Engineer: The target is a YdhG-like domain-containing protein from an unclassified Microbacteriaceae bacterium, possibly just one domain of it. Its sequence is: MPKPTPESVDAYLAGLDAPHRELMSAILDFALTEFPGTTTTIAWKKPHVKLGSEYVLGLEALTHHLFFHPFSEKIITDFASRLTEYKTGKRSIQIPLGWEFDSELMRDILSARIAQVG

The binder is a nanobody, numbered sequentially along its chain, and starts as: QVQLVESGGGLVQAGGSLRLSCAASGATVSDLNMTWFRQAPGKEREFVAAVSSKGGTTTYLPSVKGRFTISRDNAKNTVYLQMSSLKPEDTAVYYCGGGYVSYGVDSERYPYWGQGTQVTVSS

Where does it sit?

Analyst: On a mostly helical patch, where the target's charged Asp10, Arg21 and Asp29 lie among Leu13, Ala14, Leu28 and Leu32. The binder's CDR3 makes most of the contacts, while Asp31 in CDR1 and Lys54 in CDR2 form salt bridges. All structures and effects on binding here are computed, from a model's judgment of the interface, rather than measured.

Engineer: If the first trial makes Y100K/Y103K, does binding suffer?

Analyst: Yes, it is predicted to suffer. The binder's Tyr100 rests against the target's Asp10, Leu13, Ala14 and Arg21, while Tyr103 hydrogen-bonds to Asp10 and touches Leu32. With lysines, no reliable pose emerges. Flexible, charged chains probably replace those rings poorly, though neither change can be blamed individually.

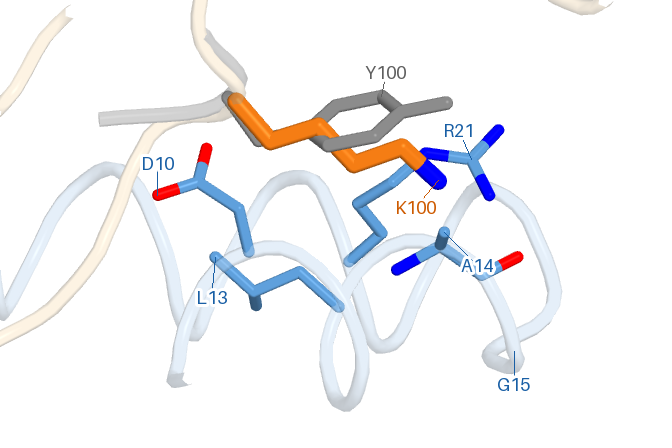
Y100K overlaid on the earlier pose near Asp10, Leu13 and Arg21, with the old side chain gray, the new orange and target residues blue. The close-ups each come from a single predicted structure, whose polar contacts are dashed; the description keeps to bonds found in a majority of the models.

Engineer: Would Y103F alone hurt the binder's grip?

Analyst: Yes, the modelled grip weakens, and the binder's placement becomes uncertain. Phenylalanine keeps the ring but lacks the hydroxyl, which suggests that the hydrogen bond to the target's Asp10 matters.

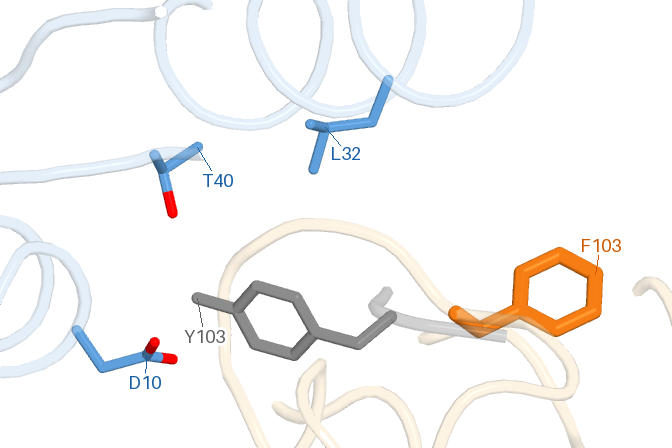
Y103F overlaid on the earlier pose near Asp10, Leu32 and Thr40.

Engineer: Does D31W impair binding?

Analyst: Yes, predicted binding is impaired. The binder's Asp31 pairs with the target's Arg21. Tryptophan is bulky and neutral, so it cannot keep that salt bridge, a likely reason the model finds no convincing pose.

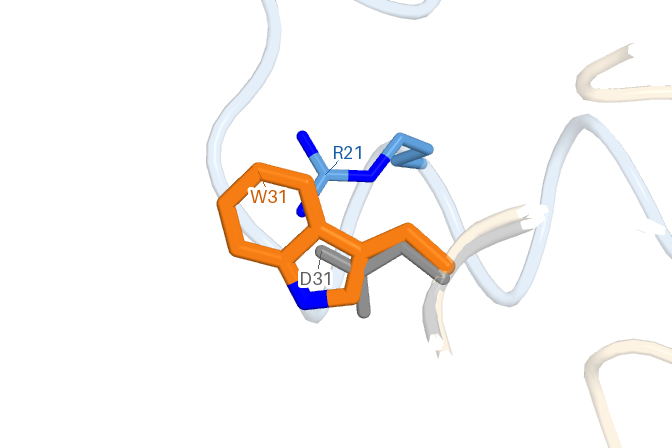
D31W overlaid on the earlier pose beside Arg21.

Engineer: Y100F/P111R: good idea or bad idea?

Analyst: Bad idea; computed affinity drops sharply, with no dependable pose. Both of these CDR3 positions originally lie against the target's Asp10. One loses a hydroxyl and the other trades a compact ring for a long, charged chain, and this trial cannot separate the effects. The starting design remains the best so far.

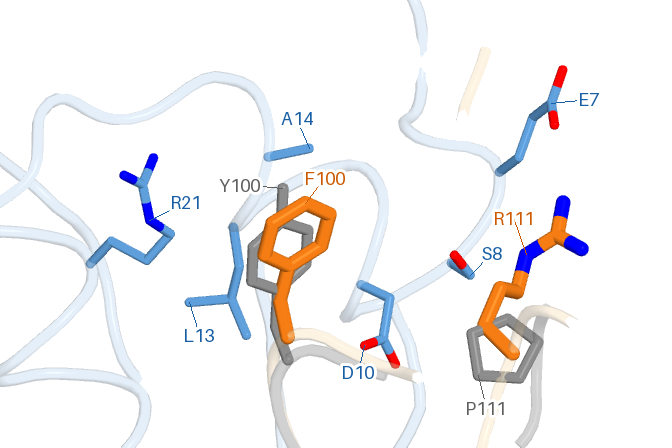
Y100F/P111R overlaid on the earlier pose near Asp10, Leu13 and Arg21.

Engineer: Would you expect D31E/N33R to bind less well than that design?

Analyst: No, much better binding is predicted. In CDR1, Glu31 keeps the salt bridge to the target's Arg21. Asn33 only grazes the target's Asp29, whereas Arg33 packs against it and adds a salt bridge. The binder's Tyr100 also gains a backbone hydrogen bond to Ser25, while losing its packing on Asp10. The new charge pair is a plausible cause, but the changes come together, and both carry forward.

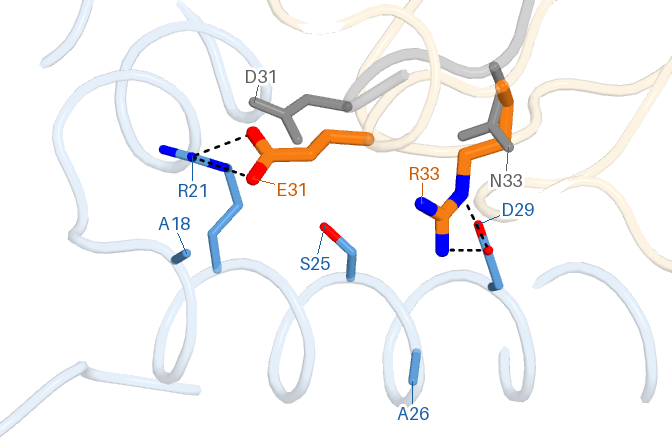
D31E/N33R with the target's Arg21, Ser25 and Asp29.

Engineer: My colleague thinks S102G binds more poorly than this new best. Is that true?

Analyst: The prediction agrees, by a wide margin. The binder's Ser102 makes a backbone hydrogen bond to the target's Asp29. Glycine could make it too, yet no trustworthy pose remains. Added flexibility may unsettle CDR3.

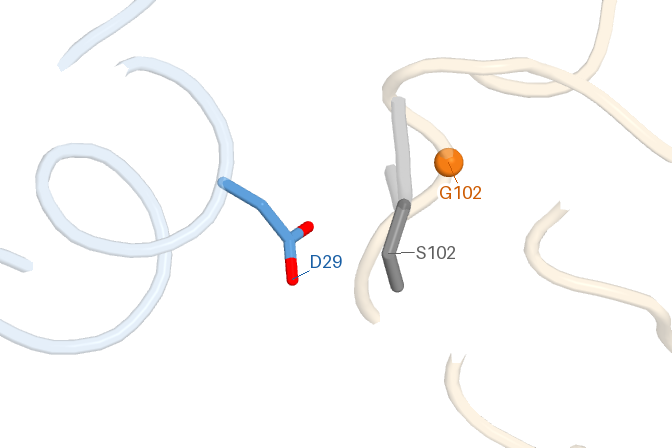
S102G beside the target's Asp29.

Engineer: If we make Y103N, does binding suffer?

Analyst: Yes, heavily, in the model, which no longer places the binder with confidence. Tyr103 hydrogen-bonds to the target's Asp10 and leans on Asp10 and Leu32. Asparagine is polar, but probably too short to do both jobs.

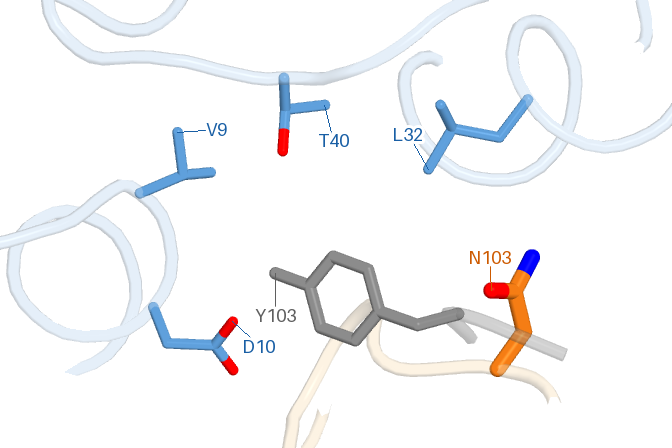
Y103N with Val9, Asp10, Leu32 and Thr40.

Engineer: Would the next trial, Y103W, hurt the grip?

Analyst: Yes, the predicted grip is far weaker. Trp103 still hydrogen-bonds to the target's Asp10, but packs against Thr40 instead of Asp10 and Leu32. The larger ring may fit less well, though the contacts hardly explain so large a loss.

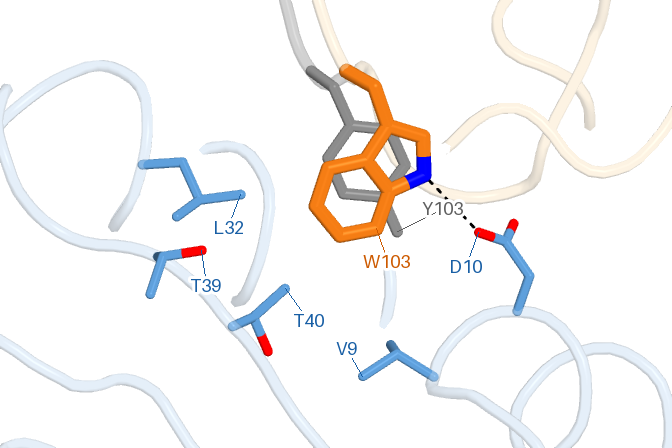
Y103W with Asp10, Leu32 and Thr40.

Engineer: Does E31N impair binding?

Analyst: Yes, computed binding falls. Glu31 forms a salt bridge with the target's Arg21, which neutral Asn31 only brushes. The binder's Tyr100 regains its packing on Asp10, but that does not compensate. Together with the tryptophan result, this argues for a negative charge here.

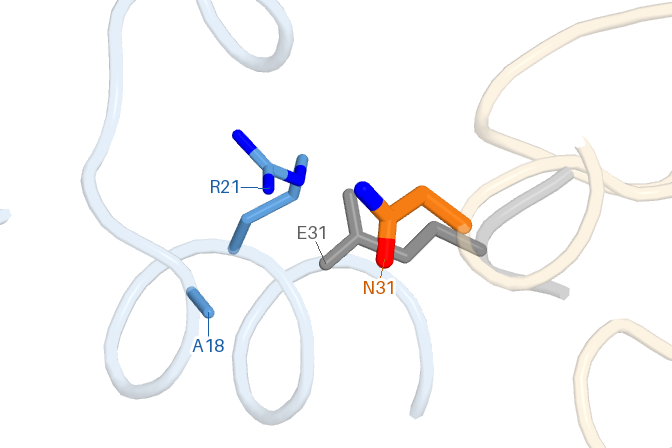
E31N with Ala18 and Arg21.

Engineer: Is K54N/Y103N a good idea or a bad one?

Analyst: A bad one; predicted affinity plunges and the pose is unresolved. The changes remove the CDR2 lysine that pairs with the target's Glu22 and the tyrosine that bonds to Asp10. Y103N is very damaging alone, so we learn little about Lys54.

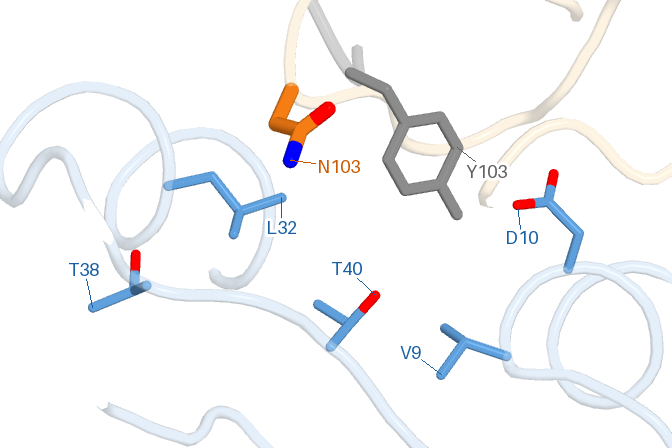
Y103N with Asp10, Leu32 and Thr40.

Engineer: Would you expect Y112D to bind less well than the best design so far?

Analyst: Yes, far weaker binding is predicted, with no settled pose. The binder's Tyr112 only skims the target's Asp10 and Ala14, so lost contacts explain little. Aspartate might be repelled by Asp10, or the ring might support CDR3.

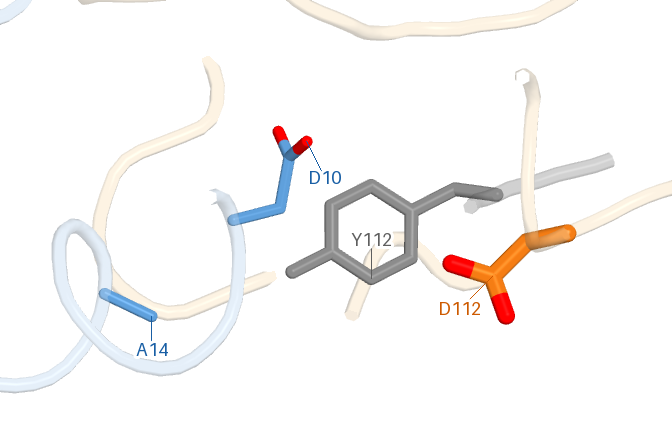
Y112D overlaid on the earlier pose near Asp10 and Ala14.

Engineer: Is my colleague correct that Y100F alone binds more poorly?

Analyst: No, it is predicted to bind more strongly, and it carries forward. Phe100 keeps the backbone hydrogen bonds to the target's Asp10 and Ser25 and the packing on Leu13, Ala14 and Arg21. It adds packing on Asp10, while the binder's Tyr103 leaves Leu32. A plain ring seems to suit this partly nonpolar spot. That casts suspicion on P111R in the earlier pair, although the background differs.

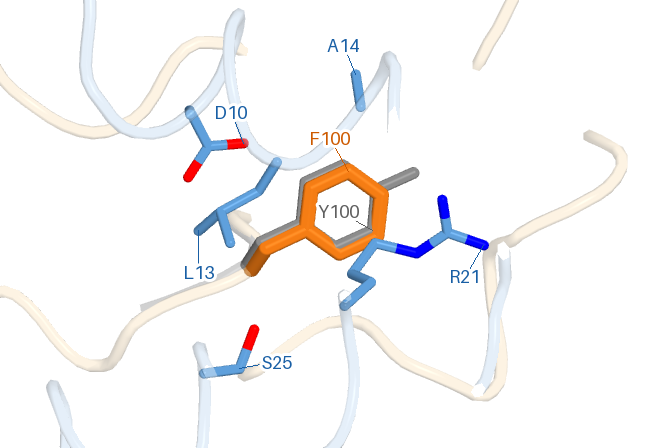
Y100F with Asp10, Leu13, Ala14, Arg21 and Ser25.

Engineer: If P111A is added, does binding suffer?

Analyst: No, modelled binding improves, making this the best design so far. Pro111 only packs against the target's Asp10. Ala111 keeps that contact and adds a backbone hydrogen bond to it, plausibly because alanine has the amide hydrogen that proline lacks. The binder's Tyr103 also picks up contact with Thr40.

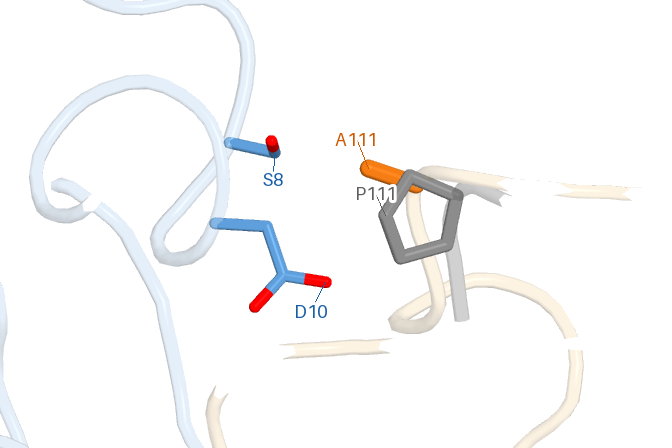
P111A with Ser8 and Asp10.

Engineer: Would A111V hurt the grip?

Analyst: Yes, it is expected to weaken it. Val111 still touches the target's Asp10, but the backbone hydrogen bond disappears. Valine has the amide hydrogen too, so its branched side chain probably holds the backbone out of position. Alanine stays.

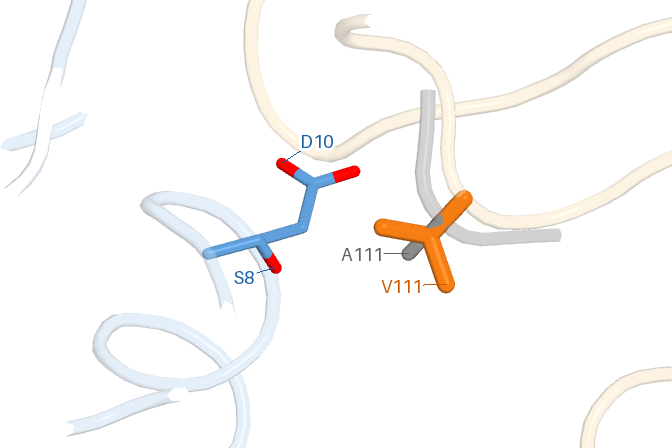
A111V with Ser8 and Asp10.

Engineer: Does the trial with E31P/G99N impair binding?

Analyst: Yes, severely, according to the prediction. Pro31 gives up the packing and salt bridge with the target's Arg21. In CDR3, Gly99 lightly touches Asp10, while Asn99 makes no lasting contact. The pose shifts, costing Phe100 its bond to Ser25 and Tyr103 its hold on Asp10. Either change could be responsible.

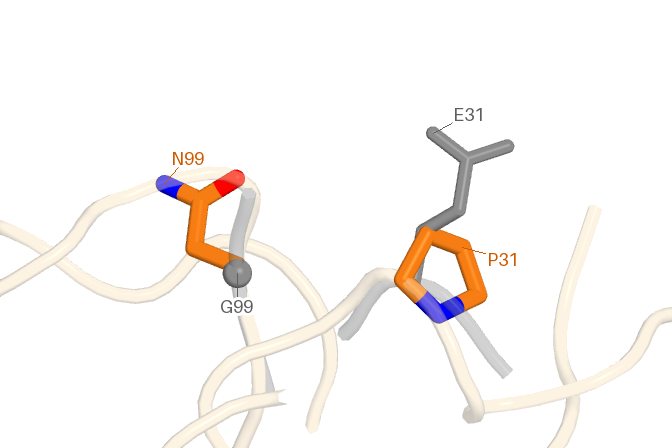
E31P/G99N with the old binder overlaid on the new pose and no target residue near enough to draw.

Engineer: What about F100G/Y103F, good or bad for binding?

Analyst: Bad; computed affinity falls steeply and no credible pose survives. Glycine removes the ring that covers the target's Leu13, Ala14 and Arg21, and Phe103 lacks the hydroxyl for Asp10. Both losses probably count, but their shares are unknown.

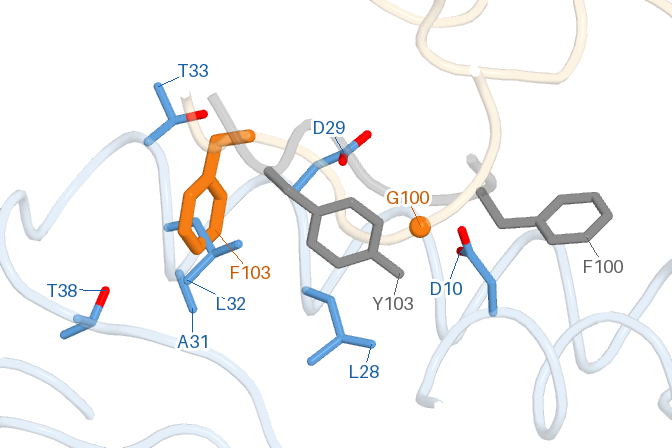
F100G/Y103F overlaid on the earlier pose near Asp10, Leu28, Asp29 and Leu32.

Engineer: Is Y110L expected to bind less well?

Analyst: Yes, much weaker binding is predicted, and the pose becomes doubtful. The binder's Tyr110 has only a glancing contact with the target's Asp10, which cannot explain this. Its ring may brace CDR3 in a way leucine cannot.

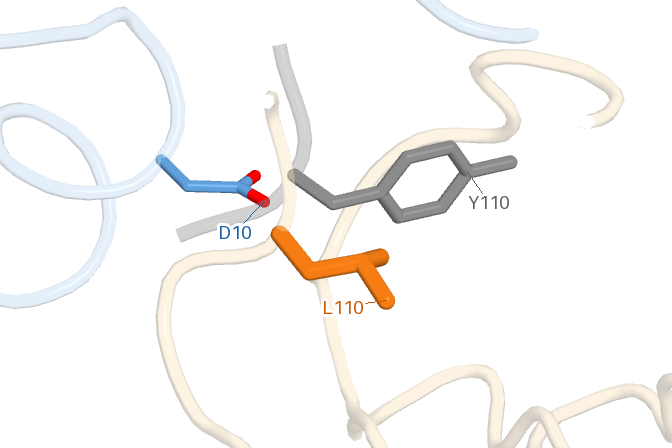
Y110L beside Asp10.

Engineer: My colleague suspects Y112I binds more poorly than the best design so far. Does it?

Analyst: Yes, far more poorly in the prediction, again without a secure pose. Tyr112 scarcely meets the target's Ala14. Since neutral isoleucine fares badly, as aspartate does, charge repulsion cannot be the whole story. A role in shaping the loop fits both.

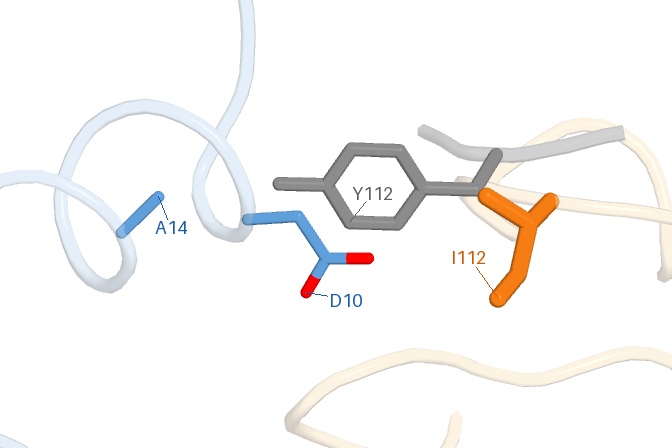
Y112I with Asp10 and Ala14.

Engineer: Which design is best overall?

Analyst: The one carrying D31E/N33R/Y100F/P111A. It has a confidently modelled interface and is predicted to bind far better than the start. Its sequence is: QVQLVESGGGLVQAGGSLRLSCAASGATVSELRMTWFRQAPGKEREFVAAVSSKGGTTTYLPSVKGRFTISRDNAKNTVYLQMSSLKPEDTAVYYCGGGFVSYGVDSERYAYWGQGTQVTVSS

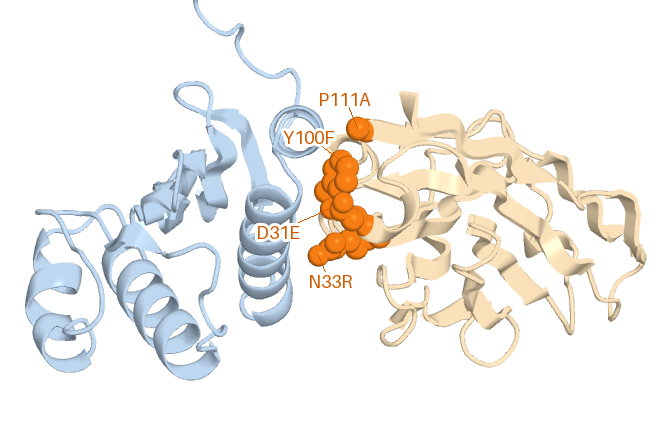
The final complex, with the target pale blue, the binder pale orange and side chains that differ from the start as orange spheres.

Engineer: So what does this target want from a binder?

Analyst: The predictions favor a CDR3 gathered around the target's Asp10, which hydrogen-bonds with the binder's Phe100, Tyr103 and Ala111. Position 100 suits a nonpolar ring over Leu13, Ala14 and Arg21. Position 103 prefers tyrosine to every replacement tried, and 111 suits a small residue with a free backbone amide. Alongside them, the binder's Val101 packs on Leu28, Ser102 bonds to Asp29, and Arg109 bonds to the backbone of Thr40.

In CDR1, they favor complementary charges: an acid at 31 facing the target's Arg21 and, probably, arginine at 33 facing Asp29. They disfavor neutralizing position 31, putting glycine at 102, branching at 111, or replacing the binder's Tyr110 and Tyr112, which seem to matter despite hardly touching the target.